Tuning a minibinder against a Streptomyces thioesterase

A histidine, able both to form hydrogen bonds and to offer a flat ring for packing, projects from an exposed strand of our target, the 4-hydroxybenzoyl-CoA thioesterase of an unclassified Streptomyces. We compare variants of an 80-residue minibinder that covers this site. All structures and effects on binding described here come from computation, not from experiment.

Target sequence: MTKLPLFHSTVRPEWVDYNGHMSEAFYVLVFGHATDALMIETGLGSGYRESTGCSLYTVESHVRYLREVPEATHLAVRTRVLGAAERKARFVHEMYVVCEPGSEPLPDAGPVATTELLAVHVDQRAGRATEFPDTVRHRFSELTEAAPSWAGRSIRAVT

Starting binder sequence: GNDNIAEVTIDVPKFDEDKLRARLREIKAKGIREVTLRLVADKDGDWRNMRQQLVNVQLAAALAVSQEGLKPLELESVVR

Modelled complex:
């Protein structure tokens, strides 16, 4: 399978602020669930963590909030893997409004928010980065696609 | 920078919600309504706690910006 399924969610009443729109914190929560789905698809889910002590840690992220969404809005998150190296993976999420739960975004729809992430494979017991297993790295390679035009902007390094 | 967008940098290990809210109120008092949040975590900290600490601060900071009536345009986070 060379394409990730969309992650679907619907804006809950408790996610909405006093302005009637989803609070920015819950965009981040939804993106977090999409990252969990990517980890499952690449063999890095909770079972992997329990058996190996290793997990994927996000070390850089850049969220853009492009449009507000009200309560009950149906969302779809598209995940695109941009590449992986021995110990790191780069991927993005694009959040879209969809007409019905579980449906595809319209072809010309723009995202309501985006995020670009750099994640490191960490051995939690050793407290250090470690190489992906070959099977995981192969899966990332199968999923890798060209970056969308909005991606690839530098996340400012500190240090 | 844009005079209408303020950048707010948060040192994640030293995150203090009251200080953040005070800073956001100063920004609002100057007539600025849009904010870029930049979260910085220290790689030298405890790896087992780092993910959870970053998530907690991301959520608290984004909520604080929204509750103060400001609009976050971007949220960046960096470990280093």

The binder's third strand and the loop before it pair with that target strand: binder Leu73, Leu75, Ser77 and Val79 form backbone hydrogen bonds with target Tyr65, Val63, Ser61 and Val59, respectively. The histidine, target His62, lies against binder Glu74 and Glu76. Alongside, the binder's second helix runs from Trp47, next to target Tyr57, past target Ala25 to Ser66, next to target Asp17.

The first mutant, Ser77Lys, is predicted to be harmful, so the starting design stands. Serine in the third strand bonds to target Ser61 through both backbone and side chain, whereas the lysine mutant cannot be placed on the target with confidence. A long, charged side chain may fit poorly here, though no reliable structure shows why.

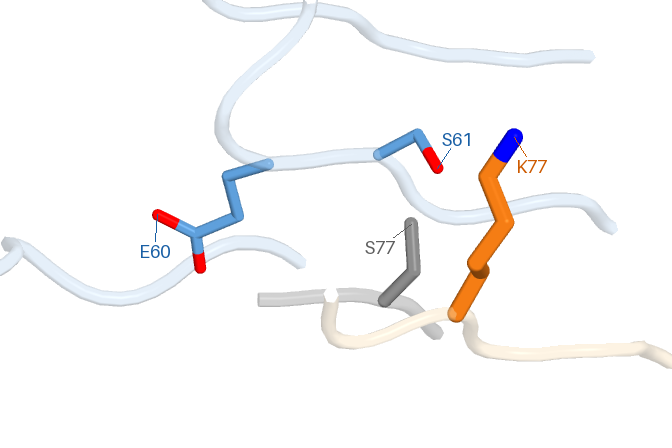
Ser77Lys beside target Glu60 and Ser61, with the old side chain in gray, the new one in orange and target residues in blue. Throughout, dashed lines are the polar contacts of just the one model drawn; a bond that most other predictions lack is treated as absent in the text.

With Arg51His, predicted affinity is higher, and this becomes the best design so far. Either residue at this position in the second helix rests against target Tyr57, but a compact ring may suit the aromatic neighbor better than a flexible arginine does. Elsewhere, binder Glu76 loses its contact with target His62.

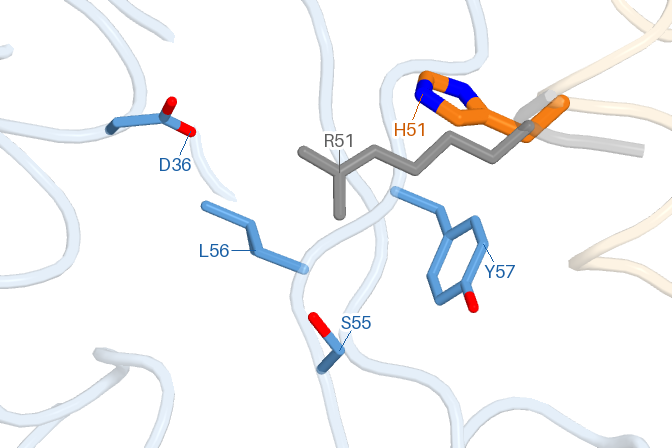
Arg51His with target Asp36, Ser55, Leu56 and Tyr57.

Glu76Ser is expected to enhance affinity greatly and is carried forward. The glutamate, in the third strand, has by now come to lie against target Ile155, while the serine meets target His62. Regaining contact with the histidine may contribute, but this modest rearrangement hardly accounts for so large an effect.

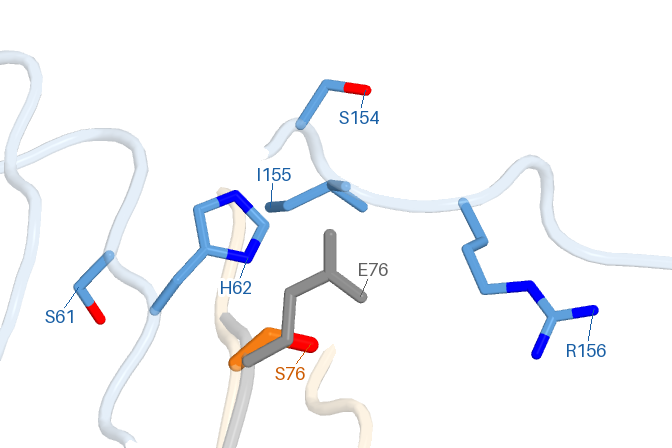
Glu76Ser among target Ser61, His62, Ile155 and Arg156.

Leu63Val makes the modelled interface deteriorate sharply and is set aside. From the second helix, leucine just reaches target Ser23 and Ala25, and valine only grazes Ala25. Valine is shorter and less at home in a helix, yet such faint contacts leave the size of the loss unexplained.

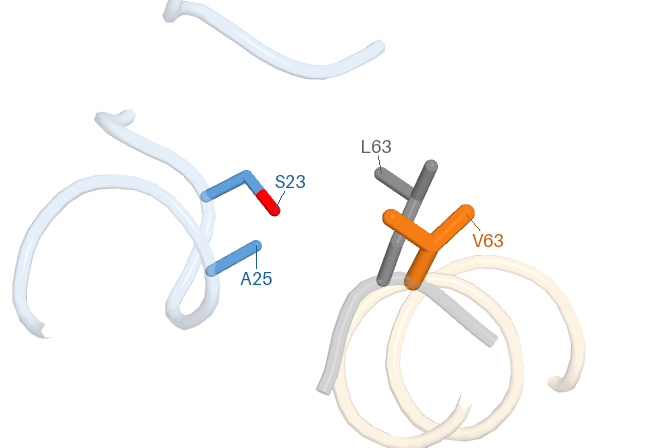
Leu63Val next to target Ser23 and Ala25.

The Leu73Phe mutant is much less likely to bind, by the model, so leucine stays. This loop residue makes the backbone hydrogen bond to target Tyr65 at one end of the strand pairing. With phenylalanine, only a glancing contact remains, which suggests that accommodating the bulky ring pulls the backbone out of position.

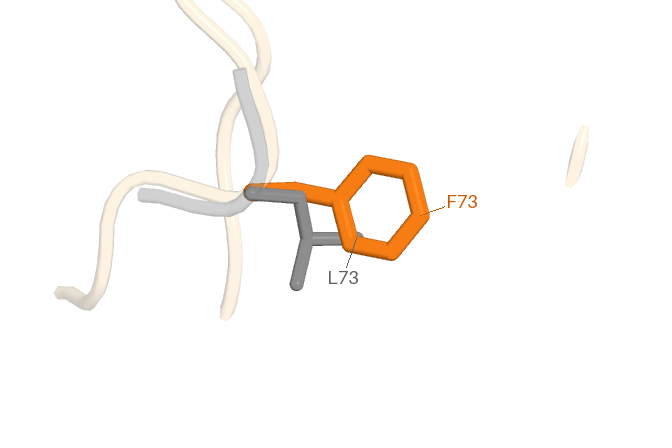
Leu73Phe, with no target residue near enough to be drawn.

Pro72Leu is predicted to be very helpful and joins the best design so far. Both side chains sit against target Glu24 and Tyr65, so this loop position keeps its partners. Proline, however, restricts the backbone and lacks an amide hydrogen, and replacing it may let the loop settle more comfortably as it enters the pairing.

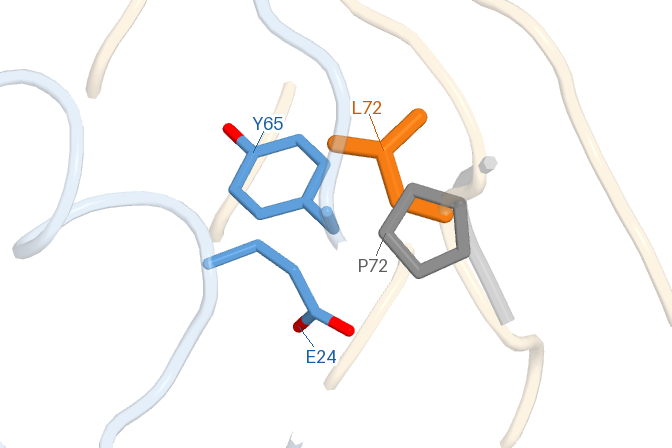
Pro72Leu beside target Glu24 and Tyr65.

Asp44Thr leaves predicted affinity about where it is and is not adopted. Neither residue has a lasting contact with the target from the loop before the second helix, which probably explains the indifference. Binder Leu59 picks up a contact with target Val28, to no evident benefit.

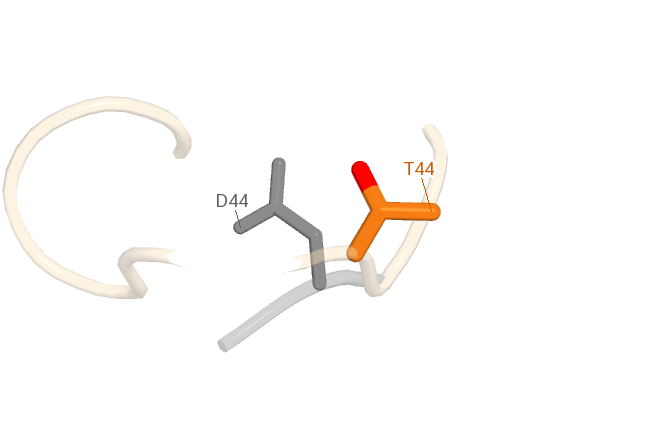
Asp44Thr, with no target residue within drawing distance.

Arg80Gln is predicted to be harmless but no improvement, and arginine remains. Although the binder's last residue touches target Val158 in the starting design, it has no consistent partner in the best design so far, and glutamine finds none either. Binder Leu59 again meets target Val28.

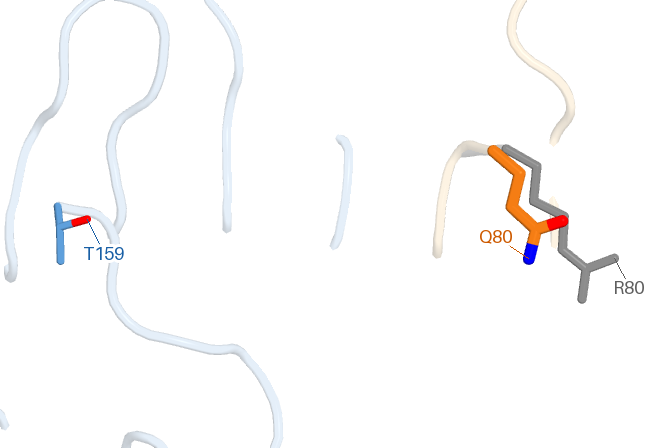
Arg80Gln near target Thr159.

With Gly45Leu, the modelled interface holds level, and glycine is retained. Leucine turns this loop position's slight brush with target Gly127 into real packing, and binder Leu59 once more reaches target Val28. Extra contact at the rim of a site evidently need not improve a design.

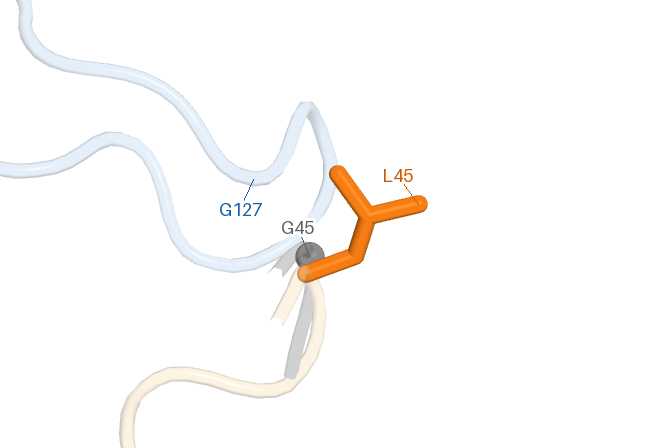
Gly45Leu beside target Gly127.

Trp47Glu is expected to reduce affinity and is dropped. Near the start of the second helix, tryptophan nestles among target Tyr57, Val59, Val122 and Gly127 and hydrogen-bonds to the Gly127 backbone. Glutamate merely skims this patch, and a small charged group is presumably a poor substitute on a largely nonpolar surface. New contacts from binder Gln58, Leu59 and Leu72 do not compensate, nor does the separation of two like charges, binder Arg48 and target Arg49.

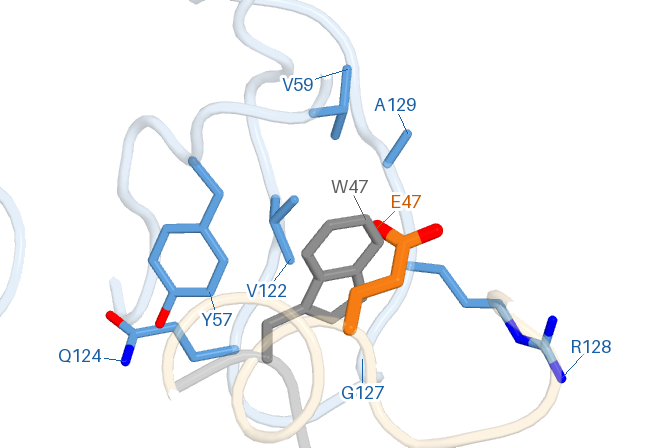
Trp47Glu amid target Tyr57, Val59, Val122 and Gly127.

The Asp46Leu mutant is about as likely to bind as the best design so far, by the model, and is not kept. The loop aspartate's marginal contact with target Gln124 disappears and seems dispensable. Here too, binder Leu59 meets target Val28 and binder Arg48 moves away from target Arg49, without net benefit.

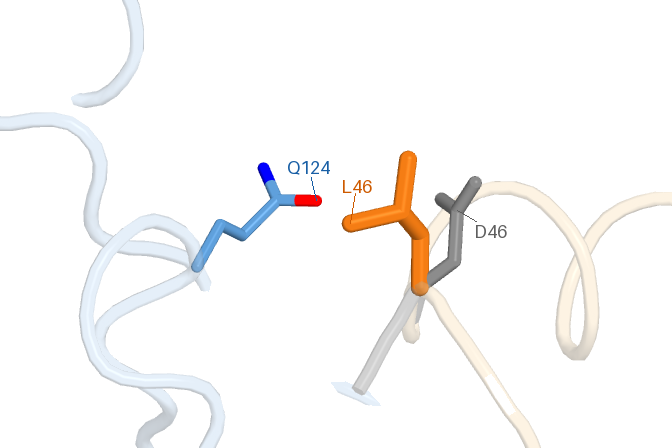
Asp46Leu near target Gln124.

The next mutant combines Asp42Lys, Asp44Thr and Leu59Phe. The modelled interface improves, and all three changes are carried forward. Binder positions 42, in the second strand, and 44, in the following loop, have no stable target contact before or after. In the second helix, Leu59 lies against target Ala25, while phenylalanine covers both Ala25 and Phe26. This broader nonpolar contact is a plausible cause, especially as Asp44Thr alone makes little difference, but no mutant separates Leu59Phe from Asp42Lys.

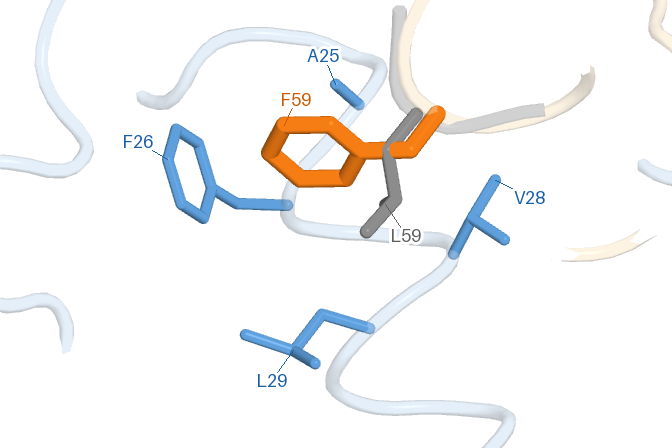
Leu59Phe with target Ala25, Phe26, Val28 and Leu29.

Leu73Ala has little effect on predicted affinity, and leucine stays. Alanine preserves the backbone hydrogen bond with target Tyr65 that is lost with phenylalanine. Taken together, the two mutants suggest that backbone placement matters more than side-chain bulk at this loop position.

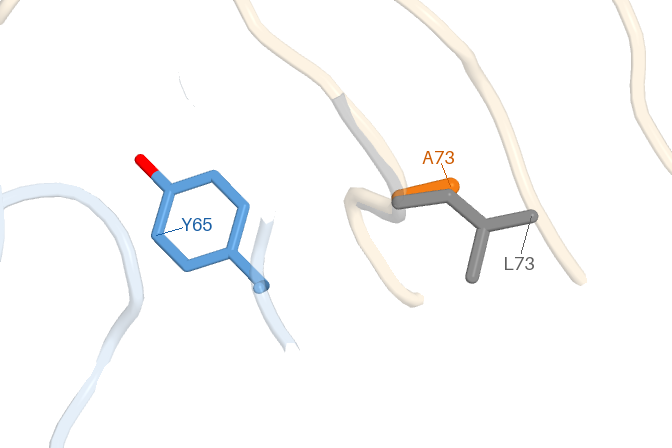
Leu73Ala beside target Tyr65.

Leu63Val, now made in the updated design, is predicted to be harmless, though it is not adopted. Leucine here sits firmly against target Ala25, and valine again only grazes it. The contacts do not explain why the earlier heavy penalty is absent. Changes made since, perhaps Phe59 one helical turn away, may cushion the loss, a reminder that an outcome depends on the surrounding sequence.

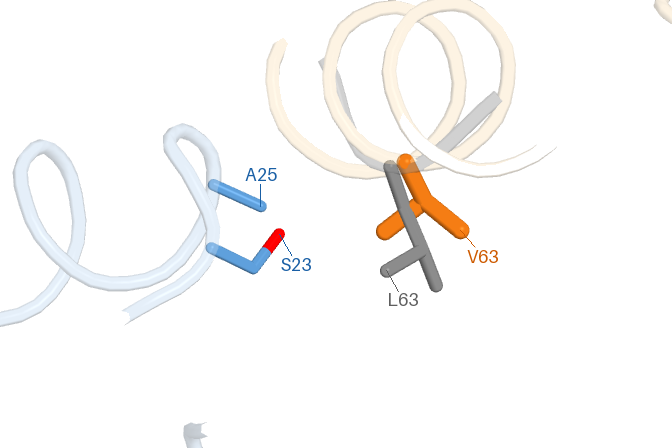
Leu63Val with target Ser23 and Ala25.

Leu72Ala is expected neither to enhance nor to reduce affinity, so leucine is retained. Alanine still contacts target Glu24 and Tyr65 and adds a backbone hydrogen bond to Glu24. The binder's second helix gains contacts with target Ser23, Glu24 and Ser61, while binder Glu74 leaves target Arg64. Since so small a residue serves, the benefit of Pro72Leu may owe more to removing proline than to adding leucine.

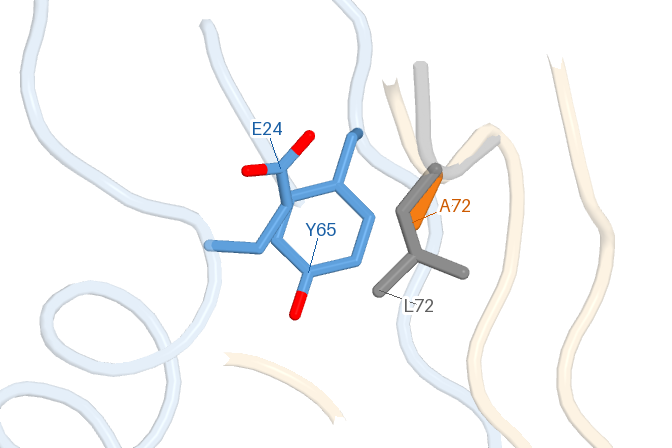
Leu72Ala next to target Glu24 and Tyr65.

For Glu74Phe, predicted affinity is essentially unchanged, and glutamate remains. In the third strand, glutamate hydrogen-bonds to target His62 and leans on Arg64, whereas phenylalanine lies against target Val63 and Arg64. Binder Ser76 swaps its packing against His62 for a hydrogen bond, binder Ser66 and Leu72 gain hydrogen bonds, and binder Ser77 loses its side-chain bond to target Ser61. These gains and losses appear to cancel.

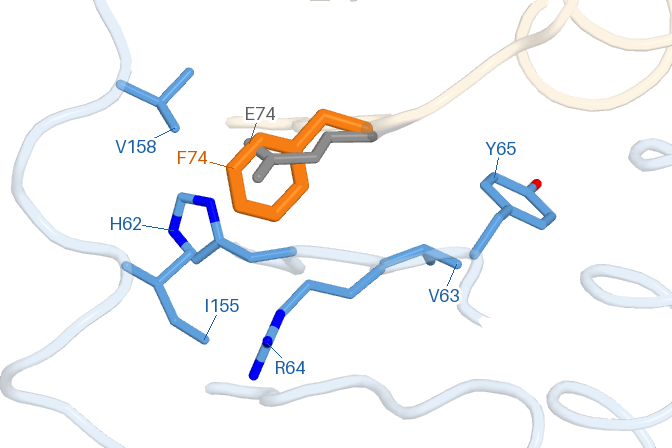
Glu74Phe among target His62, Val63, Arg64 and Tyr65.

Gly45Asn, Leu63Met and Gly69Leu together leave the modelled interface no better or worse, and none is kept. Asparagine, like glycine, stays at the fringe of target Gln124 and Gly127. Methionine extends from target Ala25 to Phe26, and Leu69, in the loop after the second helix, firms up a faint contact with target Tyr18. Binder residues 46 to 48 also gain hydrogen bonds to target Gln124. Why these additions bring no advantage is unclear.

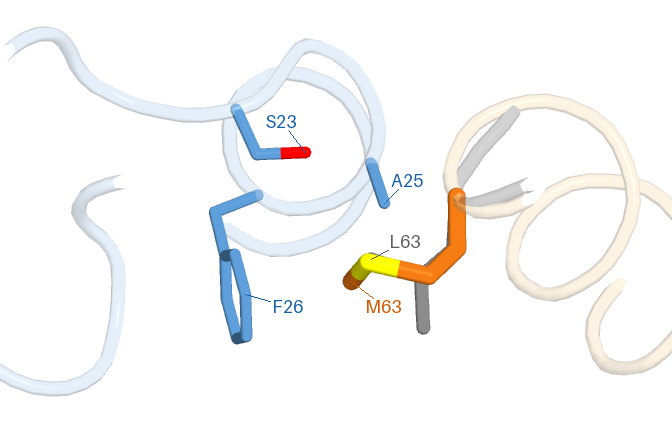
Leu63Met with target Ser23, Ala25 and Phe26.

When Gly69Leu, Leu72Phe and Glu74Asp are combined, predicted affinity is far lower, and the mutant is discarded. Leu69 again rests on target Tyr18, Phe72 keeps target Glu24 and Tyr65, and Asp74 retains the bond to target His62 while lying against His62 and Arg64. Binder Ser66 even gains a hydrogen bond to target Asp17, so the contacts do not account for the loss. Bulky residues might strain the loop, or the shorter acid might tug on the strand, but no single change can be blamed.

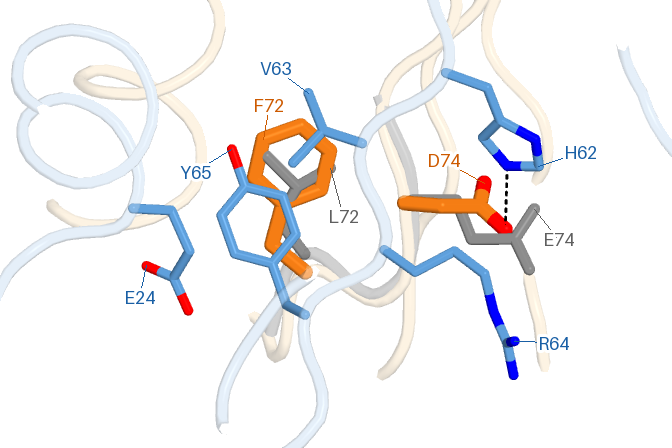
Glu74Asp and Leu72Phe with target Glu24, His62, Arg64 and Tyr65.

Ser76Glu, a return to the starting residue, is predicted to be harmless, and serine stays. Both side chains now touch target His62. Elsewhere, binder Ser66 gains its bond to target Asp17, and binder Ser77 loses its side-chain bond to target Ser61. The glutamate that compares so poorly with serine earlier lacks the His62 contact, so how this position sits may matter more than which residue fills it.

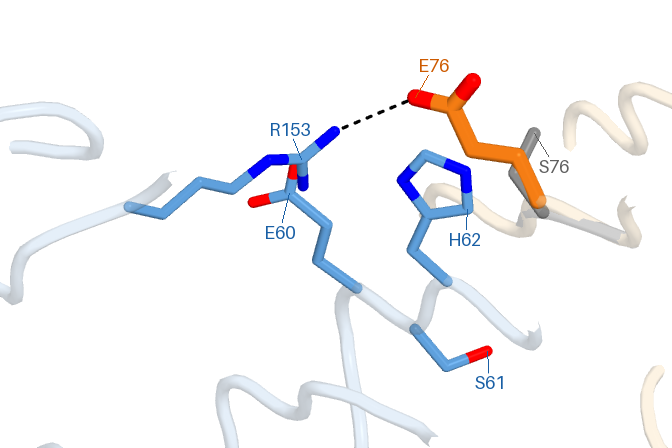
Ser76Glu among target Glu60, Ser61, His62 and Arg153.

The best design overall carries Asp42Lys, Asp44Thr, Arg51His, Leu59Phe, Pro72Leu and Glu76Ser. Its predicted affinity is far higher than that of the starting design, and its interface is modelled with confidence.

Final binder sequence: GNDNIAEVTIDVPKFDEDKLRARLREIKAKGIREVTLRLVAKKTGDWRNMHQQLVNVQFAAALAVSQEGLKLLELSSVVR

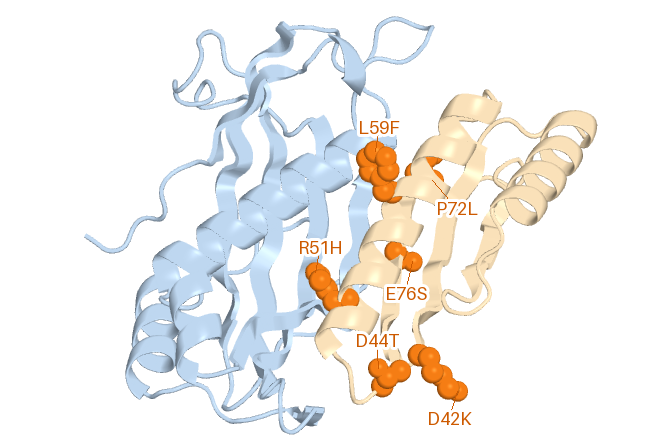
The whole final complex, with the target in pale blue, the binder in pale orange and side chains that differ from the start as orange spheres.

Against this target, the predictions favor a binder that pairs with the strand from Val59 to Tyr65, using the backbone of binder positions 73, 75, 77 and 79. Leucine or alanine serves at 72 and 73, and a small, polar serine suits 77; Leu75 and Val79 are never varied. Around target His62, binder position 74 accepts glutamate or phenylalanine, and serine is the safer choice at 76, since glutamate matches it in only one of two settings.

Along the binder's second helix, the predictions favor rings: tryptophan at 47 for the patch around target Tyr57 and Val122, histidine over arginine at 51 and, less certainly, phenylalanine at 59 against target Ala25 and Phe26. Leucine is more dependable than valine at binder position 63, while the single changes tried at 44, 45, 46 and 80 matter little. The choices to avoid, by the model, are glutamate at 47, proline at 72, phenylalanine at 73, lysine at 77 and the combination of Leu69, Phe72 and Asp74.